# Minibinder variants against a bacterial DUF2147 domain-containing protein

Target sequence: MYKQIFMTLIFSVFFGFISRAQQAAIIGKWKTPDKDIIEFYAEGAVFTARQISAETEKDKGNNNKIIAKELKLTAAKVFEGIVIDPKDNKTYHGRFTVNGADTELNLKVKWGILSFNETWTRVN

Starting binder sequence: DAEDALLFLLEAYEAGDEERVREIVRNNREALKEAKEMLKEEEKRDKGQFILRHIKRSIKILEELLQ

Structure prediction before any mutation:
Amino acid sequence: MYKQIFMTLIFSVFFGFISRAQQAAIIGKWKTPDKDIIEFYAEGAVFTARQISAETEKDKGNNNKIIAKELKLTAAKVFEGIVIDPKDNKTYHGRFTVNGADTELNLKVKWGILSFNETWTRVN
Amino acid sequence: DAEDALLFLLEAYEAGDEERVREIVRNNREALKEAKEMLKEEEKRDKGQFILRHIKRSIKILEELLQ
């Protein structure tokens, strides 16, 4: 009994550590080019992002809106899912890439055949 | 066409491939001028903040490269 519990715990910790290290890269707060703060957090097997603050009174109306949802790890530090524009609620396929230093988050969004990207910076 | 030329230009620009950017501009100047005018018309429409931000950025890039 104790040997089986011990082996299970070691195995779980090992796989949990690897999984959490990959997913943890996107977790936290990020500042957009417009100076809004977006927080990413885990919800089961996917990640969600919510705007938590804004620089201007106009943009504070978007606080608590979901900005991204159903994000899944698709490669090392790459998360893909649905991006939601808080102004018009339109949805897009988005790819979030965390840089090697975990200090920058690149968002790439498709708009027809075009793509655009922007870089968000980590905040505390 | 204008959309394809813009796509290839923006991909090269984001990659920092300056030689490729110059080649695309040289070979597609008229198509890129058309793309800029199309983006200016899209800018006038009611767009979400993500798309509008990138339309404006793309127009700025084209204005600098097509001088």
């Amino acid at each position: 009994m104790y040997k089986q519990i011990f082996m299970t715990l070691i195995f779980s910790v090992f796989f949990g550590f690897i999984s959490r290290a990959q997913q943890a890269a996107i977790i936290g707060k990020w500042k957009t080019p417009d100076k809004d703060i977006i927080e990413f957090y885990a919800e089961g097997a996917v990640f969600t992002a919510r705007q938590i603050s804004a620089e201007t009174e106009k943009d504070k109306g978007n606080n608590n809106k979901i900005i991204a949802k159903e994000l899944k790890l698709t490669a090392a530090k790459v998360f893909e899912g649905i991006v939601i524009d808080p102004k018009d609620n339109k949805t897009y396929h988005g790819r979030f890439t965390v840089n090697g230093a975990d200090t920058e988050l690149n968002l790439k969004v498709k708009w027809g055949i075009l793509s655009f990207n922007e870089t968000w910076t980590r905040v505390n | 066409d204008a959309e394809d030329a813009l796509l290839f230009l923006l991909e090269a620009y984001e990659a920092g491939d300056e030689e490729r950017v110059r080649e695309i501009v040289r070979n597609n100047r008229e198509a890129l001028k058309e793309a800029k005018e199309m983006l200016k018309e899209e800018e006038k429409r009611d767009k979400g903040q993500f798309i509008l931000r990138h339309i404006k950025r793309s127009i700025k890039i084209l204005e600098e490269l097509l001088q």

All structures and outcomes described here are computed predictions, and none has been confirmed by experiment.

1. Glu3Asp shortens a side chain in the binder's first helix that only grazes the target's Ile113 and Leu114. The variant ranks about level with the starting design, which remains the parent, the best design so far and the basis for the next round. Asp3 makes no lasting contact, suggesting that the glutamate contributes little.

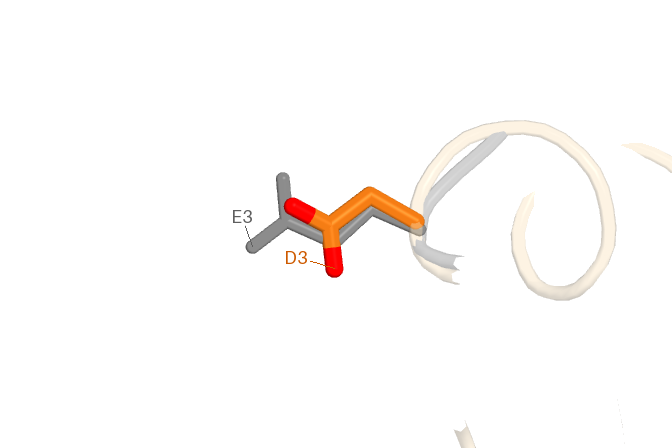
Glu3Asp, with the old binder overlaid on the new pose, the old side chain in gray and the new in orange; target residues, blue in other close-ups, are too distant to appear. The close-ups each come from a single predicted structure, whose polar contacts are dashed; only those that persist from model to model count as bonds in the text.

2. Leu7Lys puts a charge in helix 1, where the leucine rests against the target's Leu114. The variant is predicted to bind worse and is dropped. It has no reliable pose to inspect, but losing a hydrophobic contact is a plausible cost in this parent.

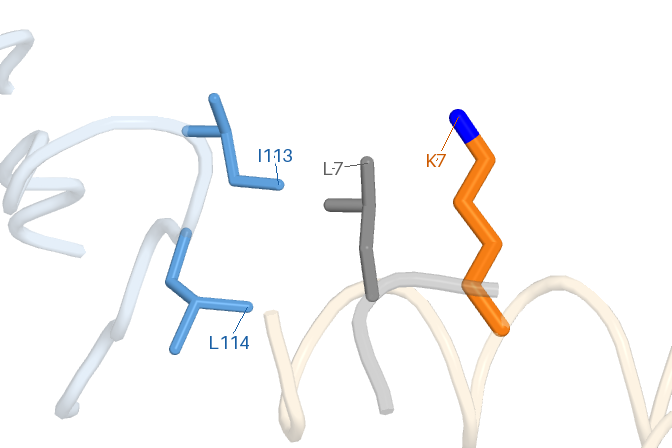
Leu7Lys overlaid on the parent's pose, beside target Ile113 and Leu114.

3. Gln49Ser trims a residue in the loop between binder helices 2 and 3 that shares a backbone hydrogen bond with the target's Asp85. The modelled interaction is essentially unchanged, and the parent keeps Gln49. Ser49 only brushes the target's Asp85 and Lys87, and the contacts do not explain why the lost bond matters so little.

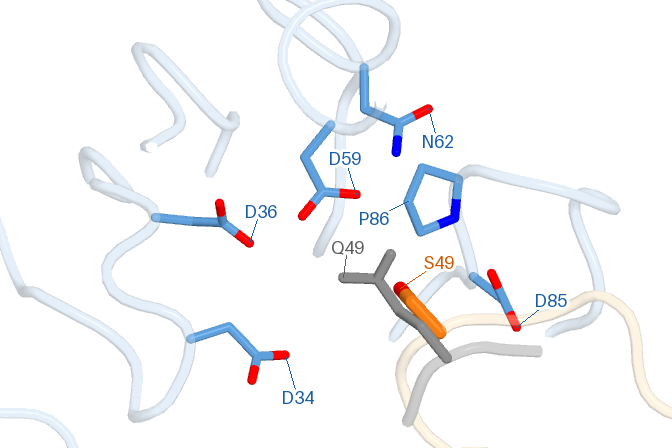
Gln49Ser, with target residues including Asn62, Asp85 and Pro86.

4. Phe50Leu replaces an aromatic loop residue that lies against the target's Val83, Asp85 and Pro86 and has a backbone hydrogen bond with Asp85. The variant is predicted to bind much more tightly and becomes the parent. Leu50 keeps the bond and now sits against the target's Asp85, Tyr92 and Val109. Nearby, binder Gln49 gains contact with target Lys87, while binder Asp46 comes close to the similarly charged target Asp88. Leucine probably fits the hydrophobic surface around Tyr92 better than the larger, flat ring.

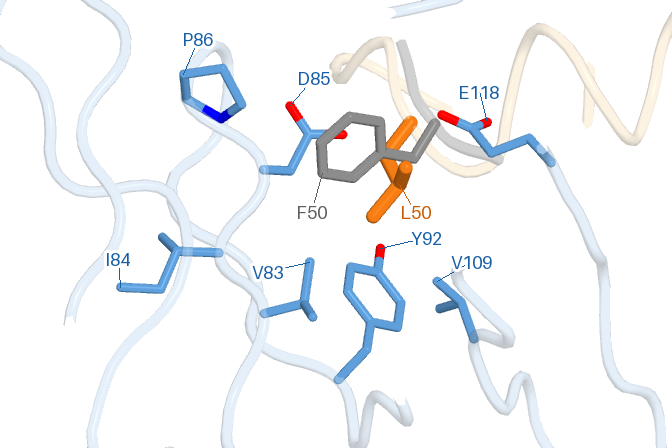
Phe50Leu among target residues including Val83, Asp85, Pro86, Tyr92 and Val109.

5. Glu3Trp/Arg53Lys changes two helices. In the parent, Glu3 touches the target's Ile113, and Arg53 in helix 3 forms salt bridges with the target's Asp34 and Glu118. The modelled interface improves, and both substitutions are carried forward. Trp3 spreads over the target's Trp111, Ile113 and Leu114, Lys53 keeps both salt bridges, and binder Asp46 now also approaches target Asp85. Broader hydrophobic contact is a likely benefit, though neither substitution is tested alone.

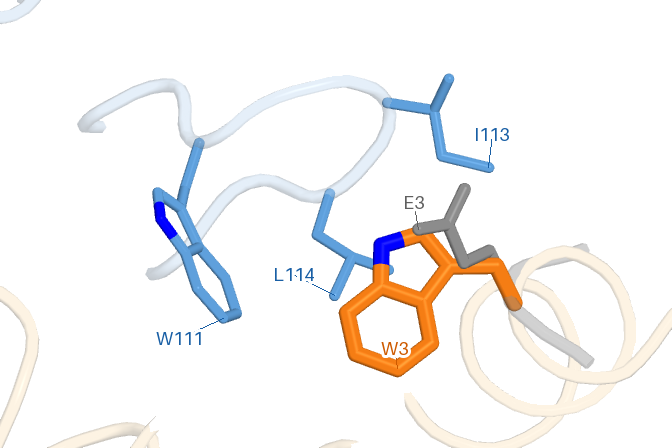
Glu3Trp beside target Trp111, Ile113 and Leu114.

6. Glu42Ala/Gly48Tyr shortens a helix 2 side chain that leans on the target's Trp111 and enlarges a loop glycine that has a backbone hydrogen bond with the target's Asp88. The pair ranks far lower and is set aside. No dependable pose emerges. Alanine may be too short to reach the tryptophan, or the loop may need the backbone freedom of glycine.

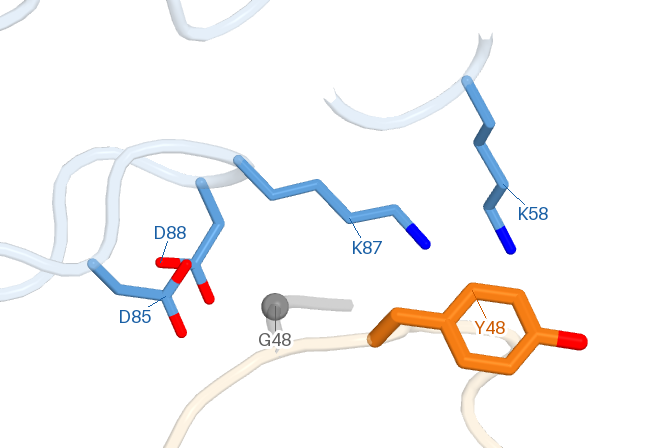
Gly48Tyr overlaid on the parent's pose, near target Lys58, Asp85, Lys87 and Asp88.

7. Asp4Asn/Lys53Glu neutralizes a helix 1 residue that skims the target's Ile113 and reverses the charge paired with the target's Asp34 and Glu118. The modelled interaction gets much weaker, so the parent stays. Asn4 remains at the margin, whereas Glu53 faces two acids with no salt bridge. Repulsion is the likeliest cause, although the two substitutions are not separated.

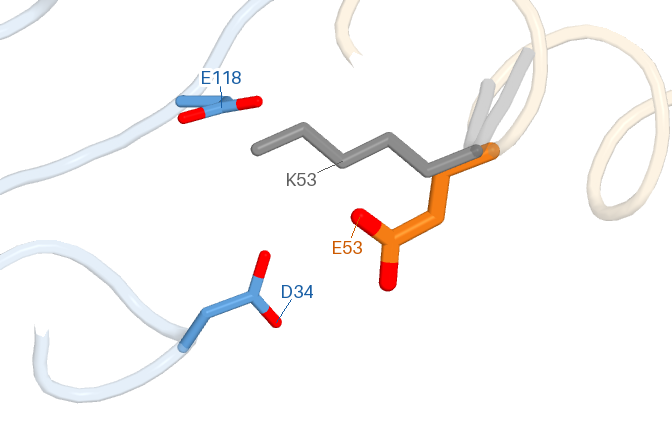
Lys53Glu with target Asp34 and Glu118.

8. Ile55Met swaps a branched helix 3 side chain, in contact with the target's Trp111, for a longer and more flexible one. This variant is predicted to bind far worse and is not kept. Its placement on the target is uncertain. Both residues are hydrophobic, so the compact shape of isoleucine seems to matter.

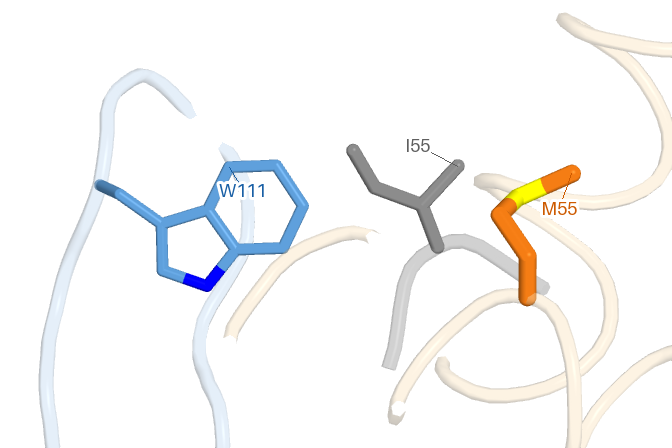
Ile55Met next to target Trp111.

9. Leu50Met/Ile51Asp alters the junction of the loop and helix 3. Leu50 contacts the target's Asp85 and Tyr92, and Ile51 nestles among the target's Tyr92, Trp111 and Phe116. The modelled interface deteriorates sharply, and the parent is retained. No pose can be assigned with confidence. Burying a carboxylate among aromatic rings should be costly, but the methionine may also contribute.

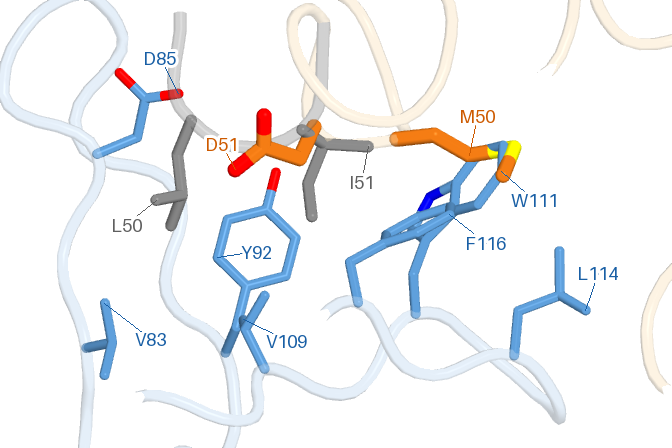
Leu50Met/Ile51Asp overlaid on the parent's pose, with target residues including Asp85, Tyr92, Trp111 and Phe116.

10. Leu50Met/Ile51Met places methionine at the same two positions, which face the target's Asp85 and its aromatic cluster. The variant ranks far below the parent and is dropped. Here too the pose is unresolved. Staying hydrophobic is apparently not enough, and at least one of these positions probably depends on its branched shape.

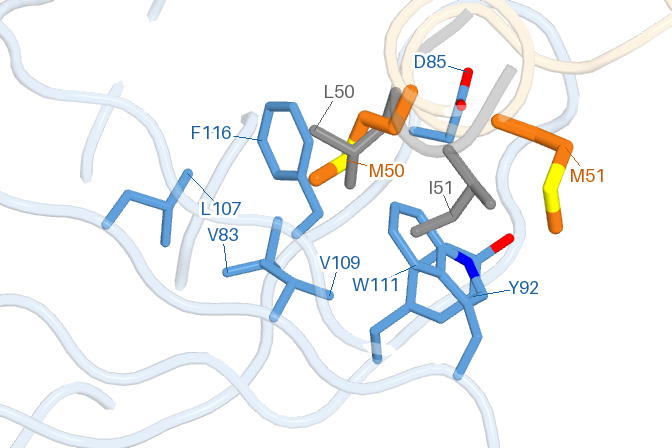
Leu50Met/Ile51Met among target residues including Tyr92, Val109, Trp111 and Phe116.

11. Gln49Met/His54Tyr replaces two polar residues. In this parent, Gln49 hydrogen-bonds to the target's Asn62, holds its backbone bond with Asp85 and lies along Pro86 and Lys87. His54, in helix 3, rests on the target's Phe116 and hydrogen-bonds to Glu118. The pair is predicted to bind much more weakly, and neither substitution is kept. Met49 retains only the Asp85 bond and the Lys87 contact, while Tyr54 touches the target's Val109, Phe116 and Glu118 without a hydrogen bond. Binder Trp3 and Leu39 also leave target Trp111. The missing hydrogen bonds and looser packing may both count.

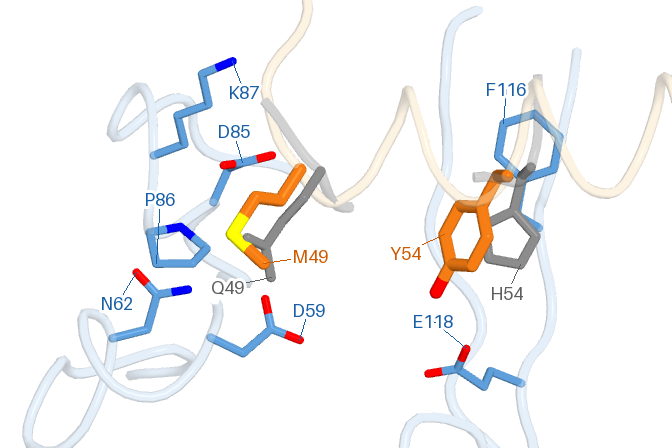
Gln49Met/His54Tyr, with target residues including Asn62, Asp85, Lys87, Phe116 and Glu118.

12. Leu39Ile moves the branch point of a helix 2 side chain that touches the target's Trp111. The modelled interaction gets far weaker, and Leu39 stays. Ile39 still reaches the tryptophan, so the contacts leave this result unexplained.

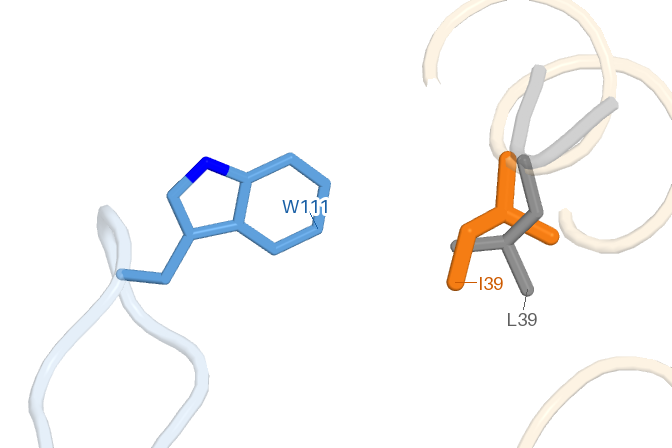
Leu39Ile beside target Trp111.

13. His54Asn/Glu64Asp shortens two helix 3 residues. His54 engages the target's Phe116 and Glu118, while Glu64 has no regular partner on the target. The variant is predicted to bind far worse, leaving the parent in place. Asn54 still meets Phe116 but makes no bond to Glu118. Binder Gln49 loses its contact with target Lys87, and binder Glu14 gains one with target Asn117. The lost hydrogen bond is a plausible cause, though aspartate could also destabilize the helix.

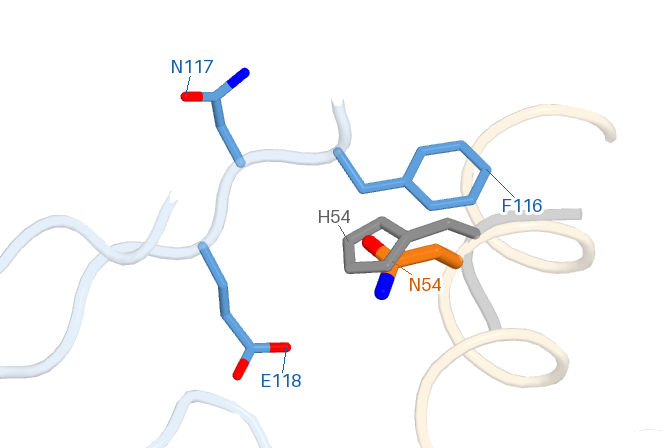
His54Asn with target Phe116, Asn117 and Glu118.

14. Leu50Ile/His54Asn changes the leucine beside the target's Asp85 and Tyr92, along with the histidine beside its Phe116 and Glu118. The modelled interface deteriorates greatly, and the pair is discarded. Ile50 keeps the leucine's contacts, and Asn54 touches the target's Trp111 and Phe116, again without the Glu118 bond. Binder Trp3 and Leu39 lose target Trp111, and binder Leu7 loses target Leu114. The helices may have shifted, and either substitution could be responsible.

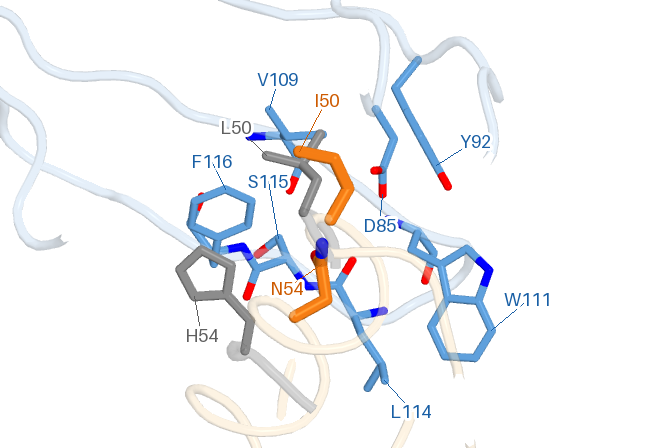
Leu50Ile/His54Asn among target residues including Asp85, Tyr92, Trp111 and Phe116.

15. Leu50His introduces a polar ring where leucine meets the target's Asp85 and Tyr92. It ranks far lower, and the parent keeps Leu50. His50 holds on to Asp85 but no longer contacts Tyr92. Binder Trp3 also parts from target Trp111, and binder Gln49 loses its bond to target Asn62. Phenylalanine misses Tyr92 as well, which suggests that rings fit this site poorly.

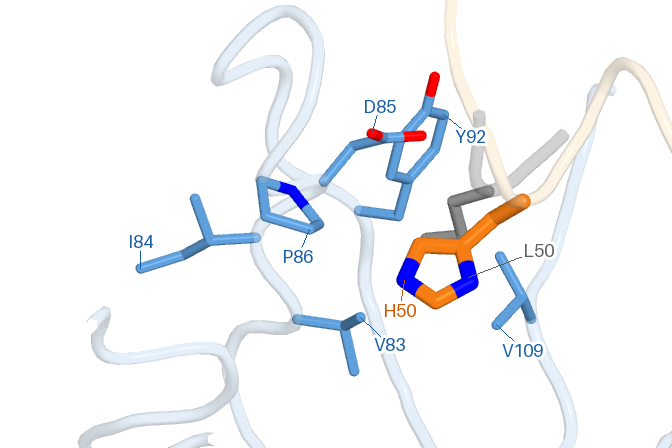
Leu50His, with target residues including Val83, Asp85, Tyr92 and Val109.

16. His54Tyr/Ser58Ile enlarges two helix 3 residues near the target's Phe116. His54 lies against that ring and bonds to the target's Glu118, while Ser58 hardly reaches the ring. The variant is predicted to bind more weakly and is not adopted. Both new side chains contact Phe116, and binder Leu7 picks up target Ile113, but the Glu118 bond is gone. The added packing may partly offset that loss, since the decline is smaller than in round 11.

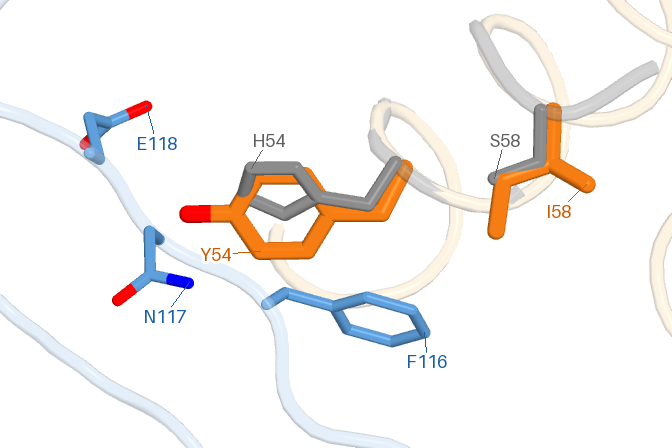
His54Tyr/Ser58Ile beside target Phe116, Asn117 and Glu118.

17. Leu7Lys/Asp46Met replaces the helix 1 leucine that touches the target's Leu114 and a loop aspartate near the target's Asp85 and Asp88. The variant is predicted to bind better and becomes the parent. Lys7 lies against the target's Ile113, and Met46 reaches its Trp111, which binder Trp3 and Leu39 no longer contact. Because Leu7Lys alone ranks lower in round 2, the gain plausibly comes from Met46 relieving repulsion and adding hydrophobic contact. That round uses a different parent, however, so neither effect is isolated here.

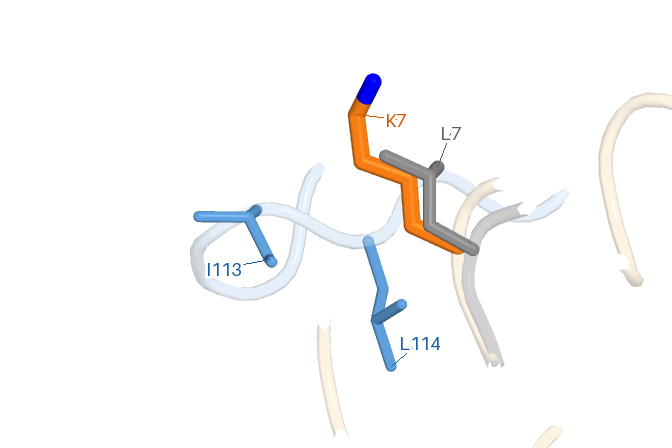
Leu7Lys with target Ile113 and Leu114.

The best design overall is the round 17 variant, which carries Glu3Trp/Leu7Lys/Asp46Met/Phe50Leu/Arg53Lys. It ranks far higher than the start, and its interface is predicted with confidence.

Final binder sequence: DAWDALKFLLEAYEAGDEERVREIVRNNREALKEAKEMLKEEEKRMKGQLILKHIKRSIKILEELLQ

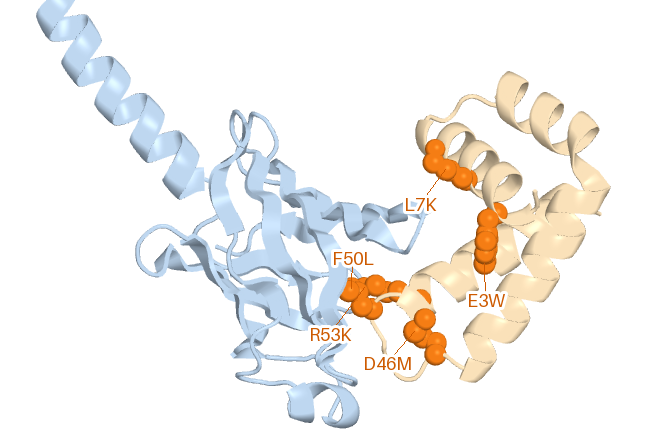
The whole final complex, with the target in pale blue, the binder in pale orange and the side chains that differ from the start as orange spheres.

Against this target, the predictions favor an interface carried by binder positions 48 to 55. Gly48, Gln49 and Leu50 make backbone hydrogen bonds with the target's Asp88 and Asp85. Branched hydrophobic side chains cover the target's aromatic patch: Leu50 on Tyr92, Ile51 among Tyr92, Val109, Trp111 and Phe116, and Ile55 on Trp111. Single substitutions support leucine at 50 and isoleucine at 55, as well as leucine at 39 in an earlier parent.

Paired substitutions give less direct support for the rest. They point to lysine or arginine at binder position 53, facing the target's Asp34 and Glu118, and to histidine at 54, which both touches the target's Phe116 and bonds to Glu118. At the edges, the best design has Trp3 over the target's Ile113 and Leu114, and Glu42 and Met46 against its Trp111.

The predictions argue against acidic side chains near the target's acids or inside its aromatic patch, against rings at binder position 50, and possibly against bulk at 48. Even a conservative exchange of hydrophobic residues can carry a large predicted cost, so shape appears to matter along with chemistry.